Substitutions in an antibody Fv against cyclin-dependent kinase 2-associated protein 1

Target sequence: MQAMSTTSNQVPQSKYAELLVIIEELGKEIRPTYAGSKSAMERLKRGIIHARGLVRECLAETERNARS

Starting Fv, with heavy and light chains each numbered sequentially: VH: EVQLQQSGPELVKPGASVKMSCKASGYDFTEYEMHWVKQKPGQGLEWIGYILPLFVSTKYNEKFKGKATLTSDKSSSTAYMELSSLASEDSAVYYCARLYQGLVFDYWGQGTLVTVSA VL: NIMMTQSPSSLAVSAGEKVTMSCKSSQSLFDSFHRRNSLAWYQQKPGQSPKLLIYWVSTRYSGVPDRFTGSGSGTDFTLTISSVQAEDLAVYYCHQGLDDSTFGGGTKLEIK

Structure prediction before any mutation:
């Protein structure tokens, strides 16, 4: 944890690593959503859209790597 | 190829309502939030709210609750904003803008000028 | 609401000079989904819609010249133009999208 960056450009993430972070964050919203939290439900909805975008980027990155 | 084409200028009387449109093309309209931003002449940018068409979700800046109503039509890839009970302080250019990753607006419409004149 | 405060409100410089402008937020802009600070800069040239310059504090959007540099951390952020050109005449807005988008008041840049 000591090496954690505070600047966005210096986070050492692949698109796959970013997707895993978003999946983890979405998971945190599931139980509160089922418990009836409207704010958790809205965060979940927005998070699902972001995750779908990252899946598309991961597929594109995988296609580029397969050609190299 | 992403384009946001807004409806033309409106000249309206105090107390009336206006409904403007923002037609999206070049991407999947249902998968991105559409935001609306107000800019009075010579002034800065003020966020109004968004609609997320996939879930038919909206959120409003508290200042614009009761003033603005955001809707969309998925079949025409068009977002709408209706402004009610118009007054002189509502005279402004209104932009639609697509939310991109990083919570930023990567594409903006050309703006719709609303002029409220007695 | 997260308040965004920009300074200066305006400035004028000669072409080729370095320009620095400031944006301060009333609280952290950390986005847990992206694990980055959600701070962006927009350029609005006269008569035009705003255009995205920089997001995540320092990432240039596609097509933005490398003379535009964003920096900052915590609640203090800076946009720097290393060698101002005539076409940089604009108002520059900082923006946060983390909690109900808010914009700074803008910094108007004029070229002498």
């Amino acid at each position: 944890m000591q090496a954690m960056s505070t600047t966005s450009n210096q986070v050492p993430q692949s698109k796959y690593a970013e997707l895993l972070v978003i999946i983890e964050e979405l998971g945190k919203e599931i139980r509160p959503t089922y418990a009836g939290s409207k704010s958790a439900m809205e965060r979940l909805k927005r998070g699902i859209i972001h995750a779908r975008g990252l899946v598309r980027e991961c597929l594109a990155e995988t296609e580029r790597n397969a050609r190299s | 190829e992403v384009q946001l084409q807004q409806s033309g200028p409106e000249l309206v009387k105090p107390g009336a309502s206006v409904k403007m449109s923002c037609k999206a093309s070049g991407y999947d309209f249902t998968e991105y939030e559409m935001h609306w931003v107000k800019q009075k002449p010579g002034q800065g940018l003020e966020w109004i709210g968004y609609i997320l068409p996939l879930f038919v979700s909206t959120k409003y800046n508290e200042k614009f609750k009761g003033k603005a109503t955001l809707t969309s039509d998925k079949s025409s890839s068009t977002a709408y904003m209706e402004l009610s009970s118009l007054a002189s302080e509502d005279s402004a250019v209104y932009y639609c803008a697509r939310l991109y990753q990083g919570l930023v607006f990567d594409y903006w419409g050309q703006g719709t000028l609303v002029t409220v004149s007695a | 609401n997260i308040m965004m405060t920009q300074s200066p409100s305006s400035l004028a410089v000669s072409a080729g000079e370095k320009v620095t402008m400031s944006c301060k937020s009333s609280q952290s802009l950390f986005d847990s989904f992206h694990r980055r600070n959600s701070l962006a800069w927009y350029q609005q040239k006269p008569g035009q819609s705003p255009k995205l310059l920089i997001y995540w504090v320092s990432t240039r959007y596609s097509g933005v010249p490398d003379r535009f540099t964003g920096s900052g951390s915590g609640t203090d952020f800076t946009l720097t133009i290393s060698s101002v050109q005539a076409e940089d005449l604009a108002v520059y807005y900082c923006h946060q999208g983390l909690d109900d988008s808010t914009f700074g008041g803008g910094t108007k840049l004029e070229i002498k």

All structures and effects here come from computational prediction, and none has been confirmed by experiment.

1. Q: Heavy Glu31 forms salt bridges with target Arg52 and Arg56, and heavy Leu54 rests against Ile49. Light Arg35 contacts target Val21, Glu24 and Glu25, while light Thr59 has no steady partner. What happens with heavy E31Y and L54W plus light R35L and T59Q? A: The mutant ranks lower than the start and is dropped. It cannot be placed reliably on the target. Removing two charged anchors is a plausible cause, though no substitution is tested alone.

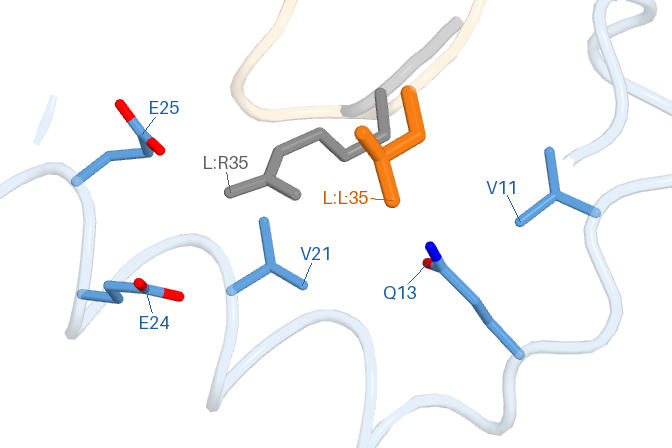
Light R35L, overlaid on the earlier pose near target Val21, Glu24 and Glu25, with the old side chain gray, the new orange and the target blue. Only one of the repeated predictions is pictured each time, with dashes for its possible hydrogen bonds; the discussion ignores those that don't recur across predictions.

2. Q: Heavy Gln101 grazes target Glu57, and light Phe33 lies against target Ile22, Glu25, Leu26 and Gly47. How do heavy Q101Y and light F33M fare? A: Together they are predicted to stabilize the complex, and become the running best. Tyr101 lies against target Glu18 and hydrogen-bonds to it, while Met33 keeps Ile22 and Glu25. Tyrosine's reach or methionine's flexibility could be responsible.

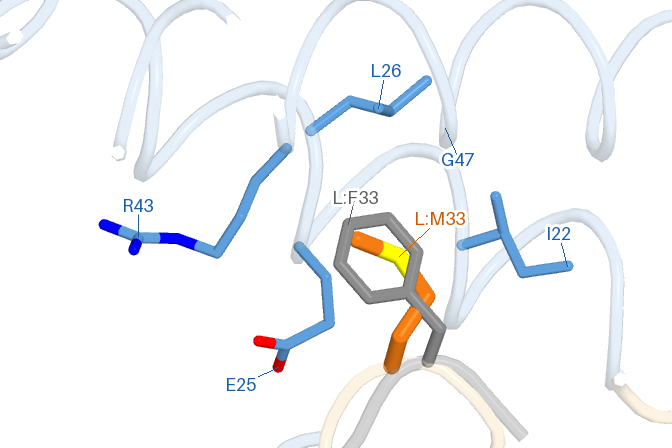
Light F33M among target Ile22, Glu25, Leu26 and Gly47.

3. Q: Heavy Tyr50 leans on target Arg46. Light Arg35 touches target Val21, pairs with Glu25 and hydrogen-bonds to the Ser8 backbone. What do heavy Y50H and light R35K do? A: The pair is predicted to be damaging and is discarded. No reliable binding position emerges. Perhaps histidine covers too little of Arg46, or lysine cannot reproduce arginine's spread of hydrogen bonds.

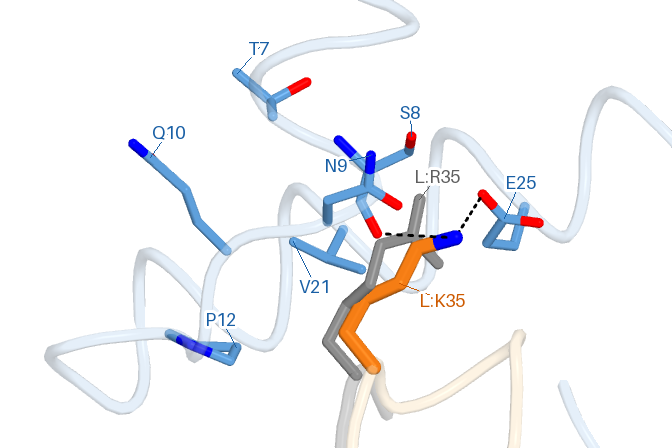
Light R35K with target Ser8, Val21 and Glu25.

4. Q: Light Gly97 and Asp100, in CDR-L3, have no lasting target contact. What is the effect of light G97A and D100S? A: The mutant ranks higher and is carried forward. Ala97's backbone hydrogen-bonds to target Arg46, while Ser100 stays unengaged. Heavy Lys59 and light Ser32 gain bonds to target Glu42 and Glu25 respectively, though heavy Tyr101 loses Glu18. The loop may settle differently, since alanine restricts the backbone more than glycine.

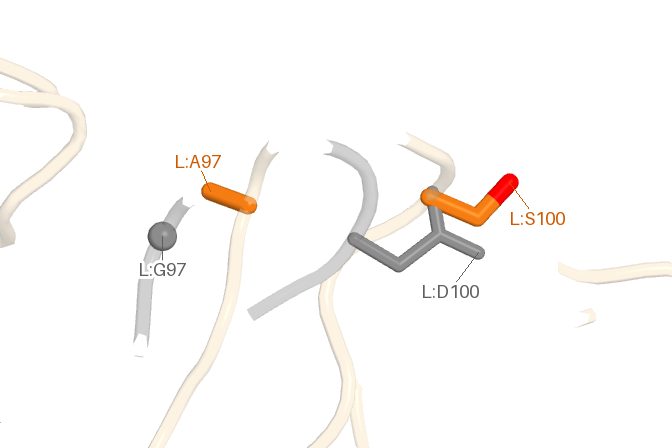
Light G97A and D100S, with no target residue near enough to draw.

5. Q: Heavy Ser57 only brushes target Lys45. What does heavy S57Q change? A: It is predicted to be tolerated without benefit, so serine stays. Gln57 reaches Lys45, lying against it and forming a hydrogen bond. Such a bond to a flexible lysine may barely repay the cost of displacing water.

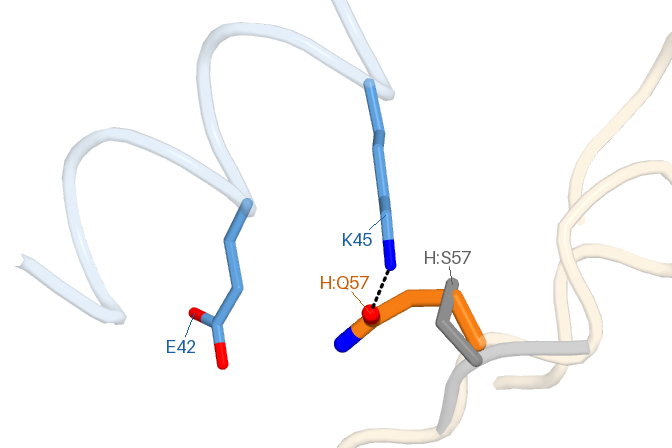
Heavy S57Q near target Glu42 and Lys45, with the old binder overlaid on the new pose.

6. Q: Heavy Glu31 pairs with target Arg52 and Arg56. How does heavy E31W compare? A: It ranks about level with the running best and is not kept. Trp31 lies against target Ile49 and Arg52, and heavy Asp28 picks up a salt bridge to Arg52. The broad ring and the neighboring acid probably offset the lost charge.

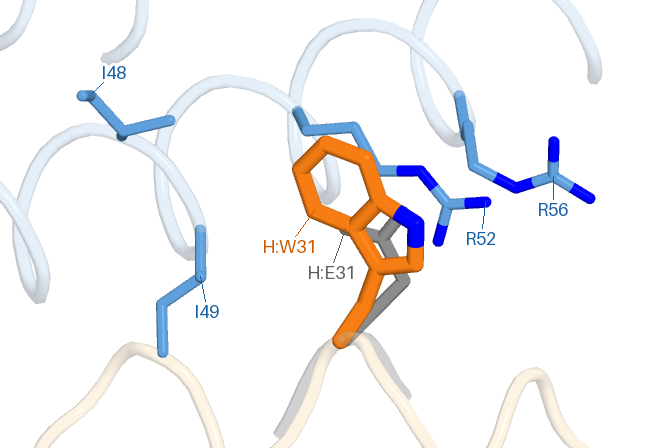
Heavy E31W with target Ile49, Arg52 and Arg56.

7. Q: Heavy Leu54 rests against target Arg52, and heavy Ser57 skims Lys45. What follows from heavy L54K and S57T? A: They are predicted to destabilize the complex and are dropped. Lys54 puts a positive charge beside Arg52, Thr57 has no steady contact, and heavy Lys59 loses target Glu42. Repulsion is a likely contributor, although the substitutions are not separated.

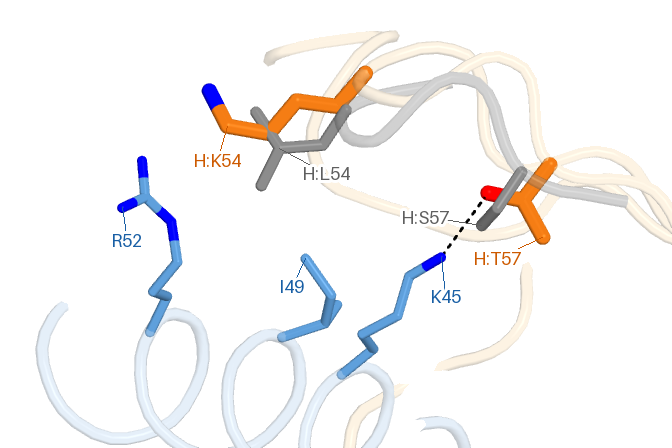
Heavy L54K and S57T near target Lys45, Ile49 and Arg52.

8. Q: Heavy Glu31 still bridges target Arg52 and Arg56. What about heavy E31T? A: This mutant ranks lower, so glutamate remains. Thr31 only grazes target Ile49 and Arg52. It apparently gives up the charge without supplying tryptophan's compensating surface.

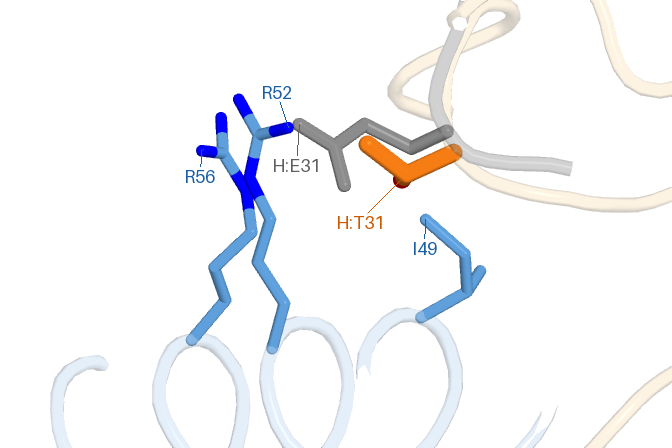
Heavy E31T with target Ile49, Arg52 and Arg56.

9. Q: With heavy Glu31 facing the same two target arginines, how does heavy E31D fare? A: It is predicted to be advantageous and joins the running best. Asp31 keeps both salt bridges and sits against Arg52. Heavy Asp28 now pairs with target Arg56, and heavy Thr30 hydrogen-bonds to Arg52. The shorter acid may let CDR-H1 draw closer to the helix.

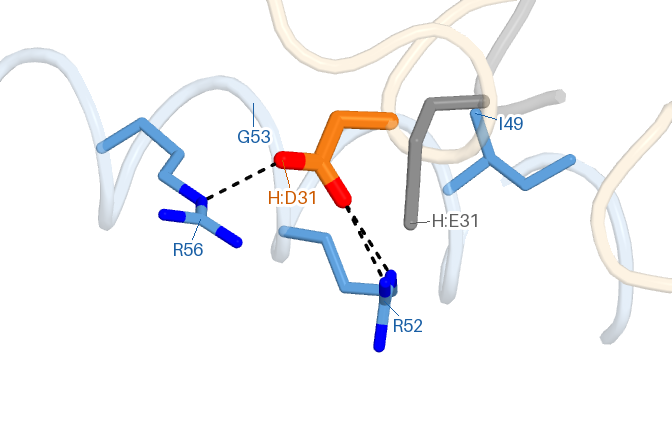
Heavy E31D with target Ile49, Arg52, Gly53 and Arg56.

10. Q: Heavy Glu33 bonds with target Arg46 and His50, which heavy Leu103 lightly touches. Heavy Leu54 covers target Ile49 and Arg52, and light Ala97's backbone bonds to Arg46. What comes of heavy E33L, L54N and L103F with light A97G? A: The mutant ranks far lower and is discarded. Its placement on the target is uncertain. Losing Glu33's charge pairing is a reasonable suspect, but any of the four may contribute.

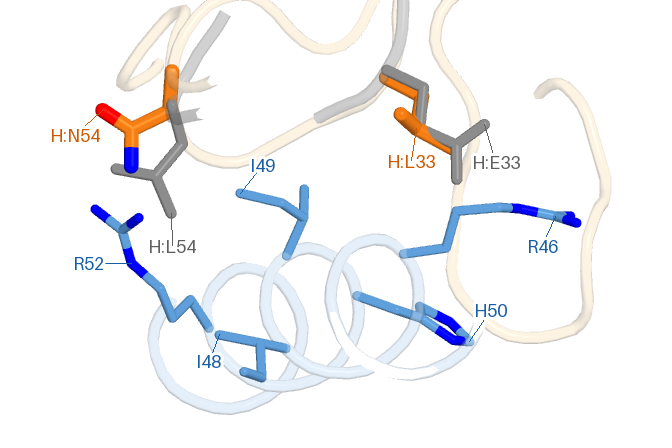
Heavy E33L and L54N near target Arg46, Ile49, His50 and Arg52.

11. Q: Heavy Asp28 lies against target Arg56 in a salt bridge, while heavy Pro53, heavy Val56 and light Asn37 lack steady partners. What do heavy D28I, P53A and V56D with light N37I produce? A: The set is predicted to stabilize the complex and becomes the running best. Ile28 stays against Arg56 without the salt bridge, and the other three remain unengaged. Light His34 gains target Ile22 and a hydrogen bond to His50. The loops may shift favorably, but the contacts single out no cause.

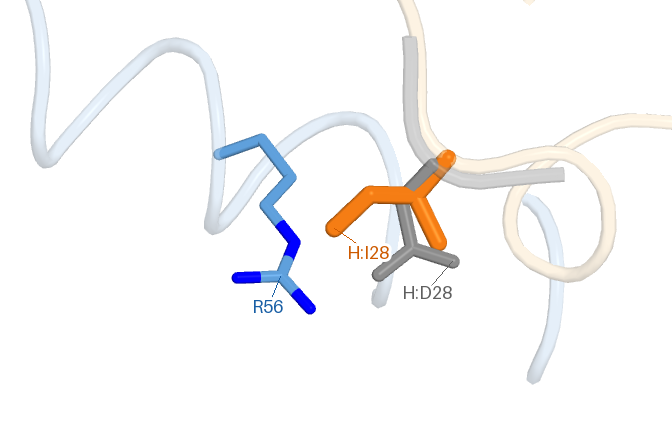
Heavy D28I beside target Arg56.

12. Q: Heavy Lys59 just reaches target Glu42. Light Arg35 touches target Val21 and pairs with Glu24 and Glu25, despite nearby Lys28. How do heavy K59Y and light R35N perform? A: The prediction is that they destabilize the complex, and neither is kept. Both new residues lack steady contacts, and heavy Glu33 and light Leu98 lose contacts with target Arg46. Short, neutral asparagine probably cannot replace arginine at this acidic patch.

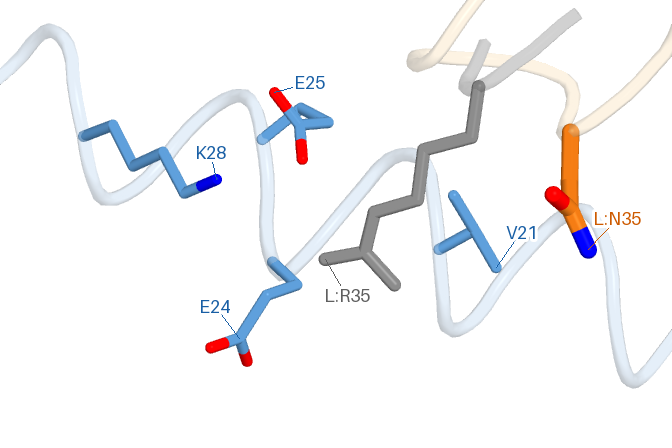
Light R35N with target Val21, Glu24, Glu25 and Lys28.

13. Q: Heavy Phe55 covers target Lys45, Ile48 and Ile49, and heavy Leu103 skims Arg46 and His50. What results from heavy F55L and L103Y? A: They are predicted to be severely damaging and are dropped. Leu55 loses the patch. Tyr103 presses against Arg46 and His50, while heavy Glu33 loses contacts with both. Leucine may be too small, and tyrosine may crowd out Glu33.

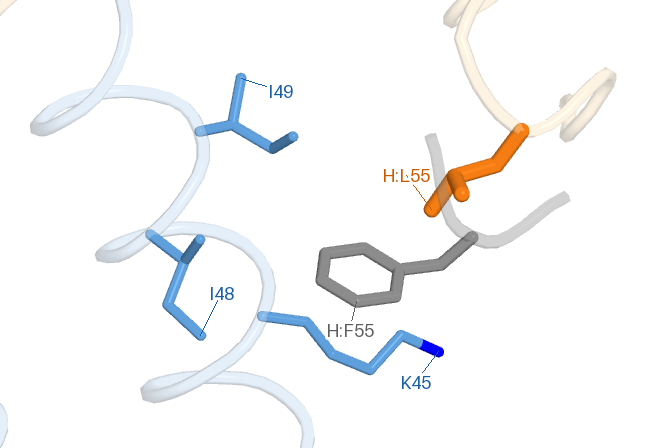
Heavy F55L with target Lys45, Ile48 and Ile49.

14. Q: Heavy Tyr101 lies against target Glu18, His50 and Leu54, and light Ser32 brushes Glu25. Where do heavy Y101Q and light S32P rank? A: About level with the running best, which is retained. Gln101 keeps His50 and Leu54 and hydrogen-bonds to target Glu57, while Pro32 grazes Val21 and Glu25. Light Arg36 loses its salt bridge to target Glu18. Gains and losses seem to cancel, suggesting that position 101 does not require a ring.

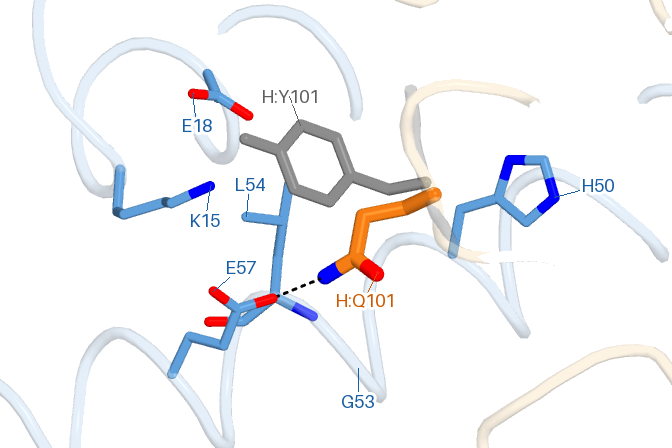
Heavy Y101Q with target Glu18, His50, Leu54 and Glu57.

15. Q: Heavy Ile28 rests against target Arg56, and heavy Asp31 pairs with Arg52 and Arg56. What if heavy I28D and D31E restore the starting residues? A: The mutant ranks far lower and is set aside. Glu31 keeps both salt bridges, but Asp28 has no steady contact. Heavy Tyr32 loses target Gly53, and heavy Glu33 loses His50. The longer acid may displace the loop, consistent with mutant 9, and losing isoleucine may add to the cost.

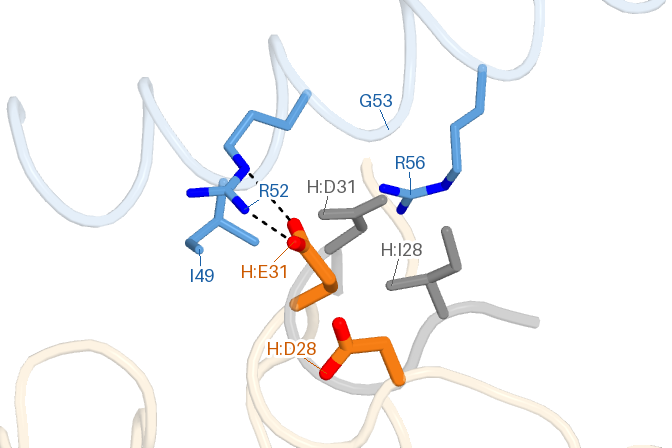
Heavy I28D and D31E near target Arg52, Gly53 and Arg56.

16. Q: Heavy Thr30 grazes target Ile49 and Arg52, and heavy Phe55 covers Lys45, Ile48 and Ile49. Light Ala97 brushes target Arg46, which bonds to light Leu98's backbone. What is the effect of heavy T30P and F55K with light A97L and L98V? A: They are predicted to destabilize the complex greatly and are discarded. Of the four, only Leu97 still touches the target, faintly, and heavy Glu33 loses contacts with Arg46 and His50. Lysine probably suits a hydrophobic patch edged by positive charge poorly, though its share is unknown.

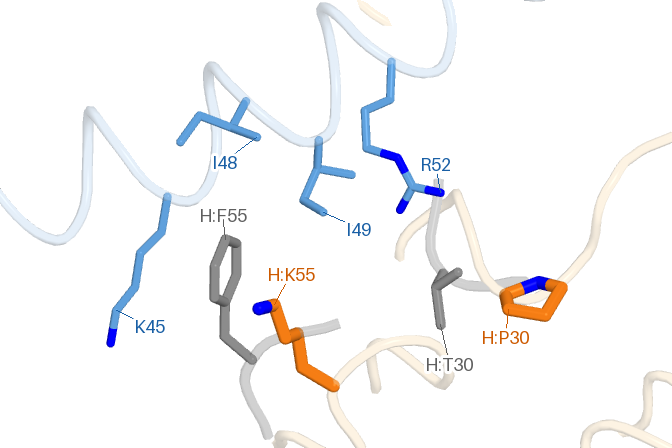
Heavy T30P and F55K near target Lys45, Ile48, Ile49 and Arg52.

Mutant 11 is the best design overall, ranking far higher than the start, with a confidently predicted interface. It carries heavy D28I, E31D, P53A, V56D and Q101Y, and light F33M, N37I, G97A and D100S.

Final sequence: VH: EVQLQQSGPELVKPGASVKMSCKASGYIFTDYEMHWVKQKPGQGLEWIGYILALFDSTKYNEKFKGKATLTSDKSSSTAYMELSSLASEDSAVYYCARLYYGLVFDYWGQGTLVTVSA VL: NIMMTQSPSSLAVSAGEKVTMSCKSSQSLFDSMHRRISLAWYQQKPGQSPKLLIYWVSTRYSGVPDRFTGSGSGTDFTLTISSVQAEDLAVYYCHQALDSSTFGGGTKLEIK

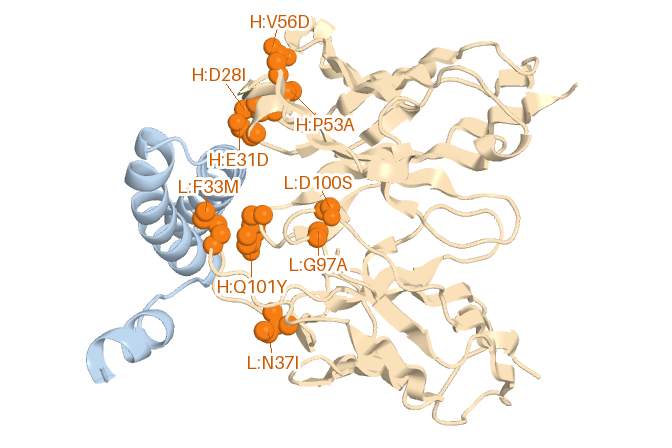
The final complex, with the target pale blue, the binder pale orange and side chains that differ from the start as orange spheres.

The predictions favor matching both the charge and the shape of the target's helices. Target Arg52 and Arg56 suit a short acid at heavy 31, the only gain traced to a single substitution, with isoleucine alongside at heavy 28. Target Arg46 and His50 suit glutamate at heavy 33, with heavy Tyr50 also covering Arg46. The patch around target Ile49 suits leucines at heavy 52 and 54 and an aromatic ring at heavy 55. Target Glu18, Glu24 and Glu25 suit arginines at light 35 and 36, while light Met33 and His34 cover Leu26 and Ile22. Heavy 101 appears to accept tyrosine or glutamine.

The predictions disfavor threonine at heavy 31. On weaker evidence from combined substitutions, they also argue against lysine at heavy 54 or 55, bulky rings at heavy 103, and replacing heavy Glu33, heavy Phe55 or light Arg35.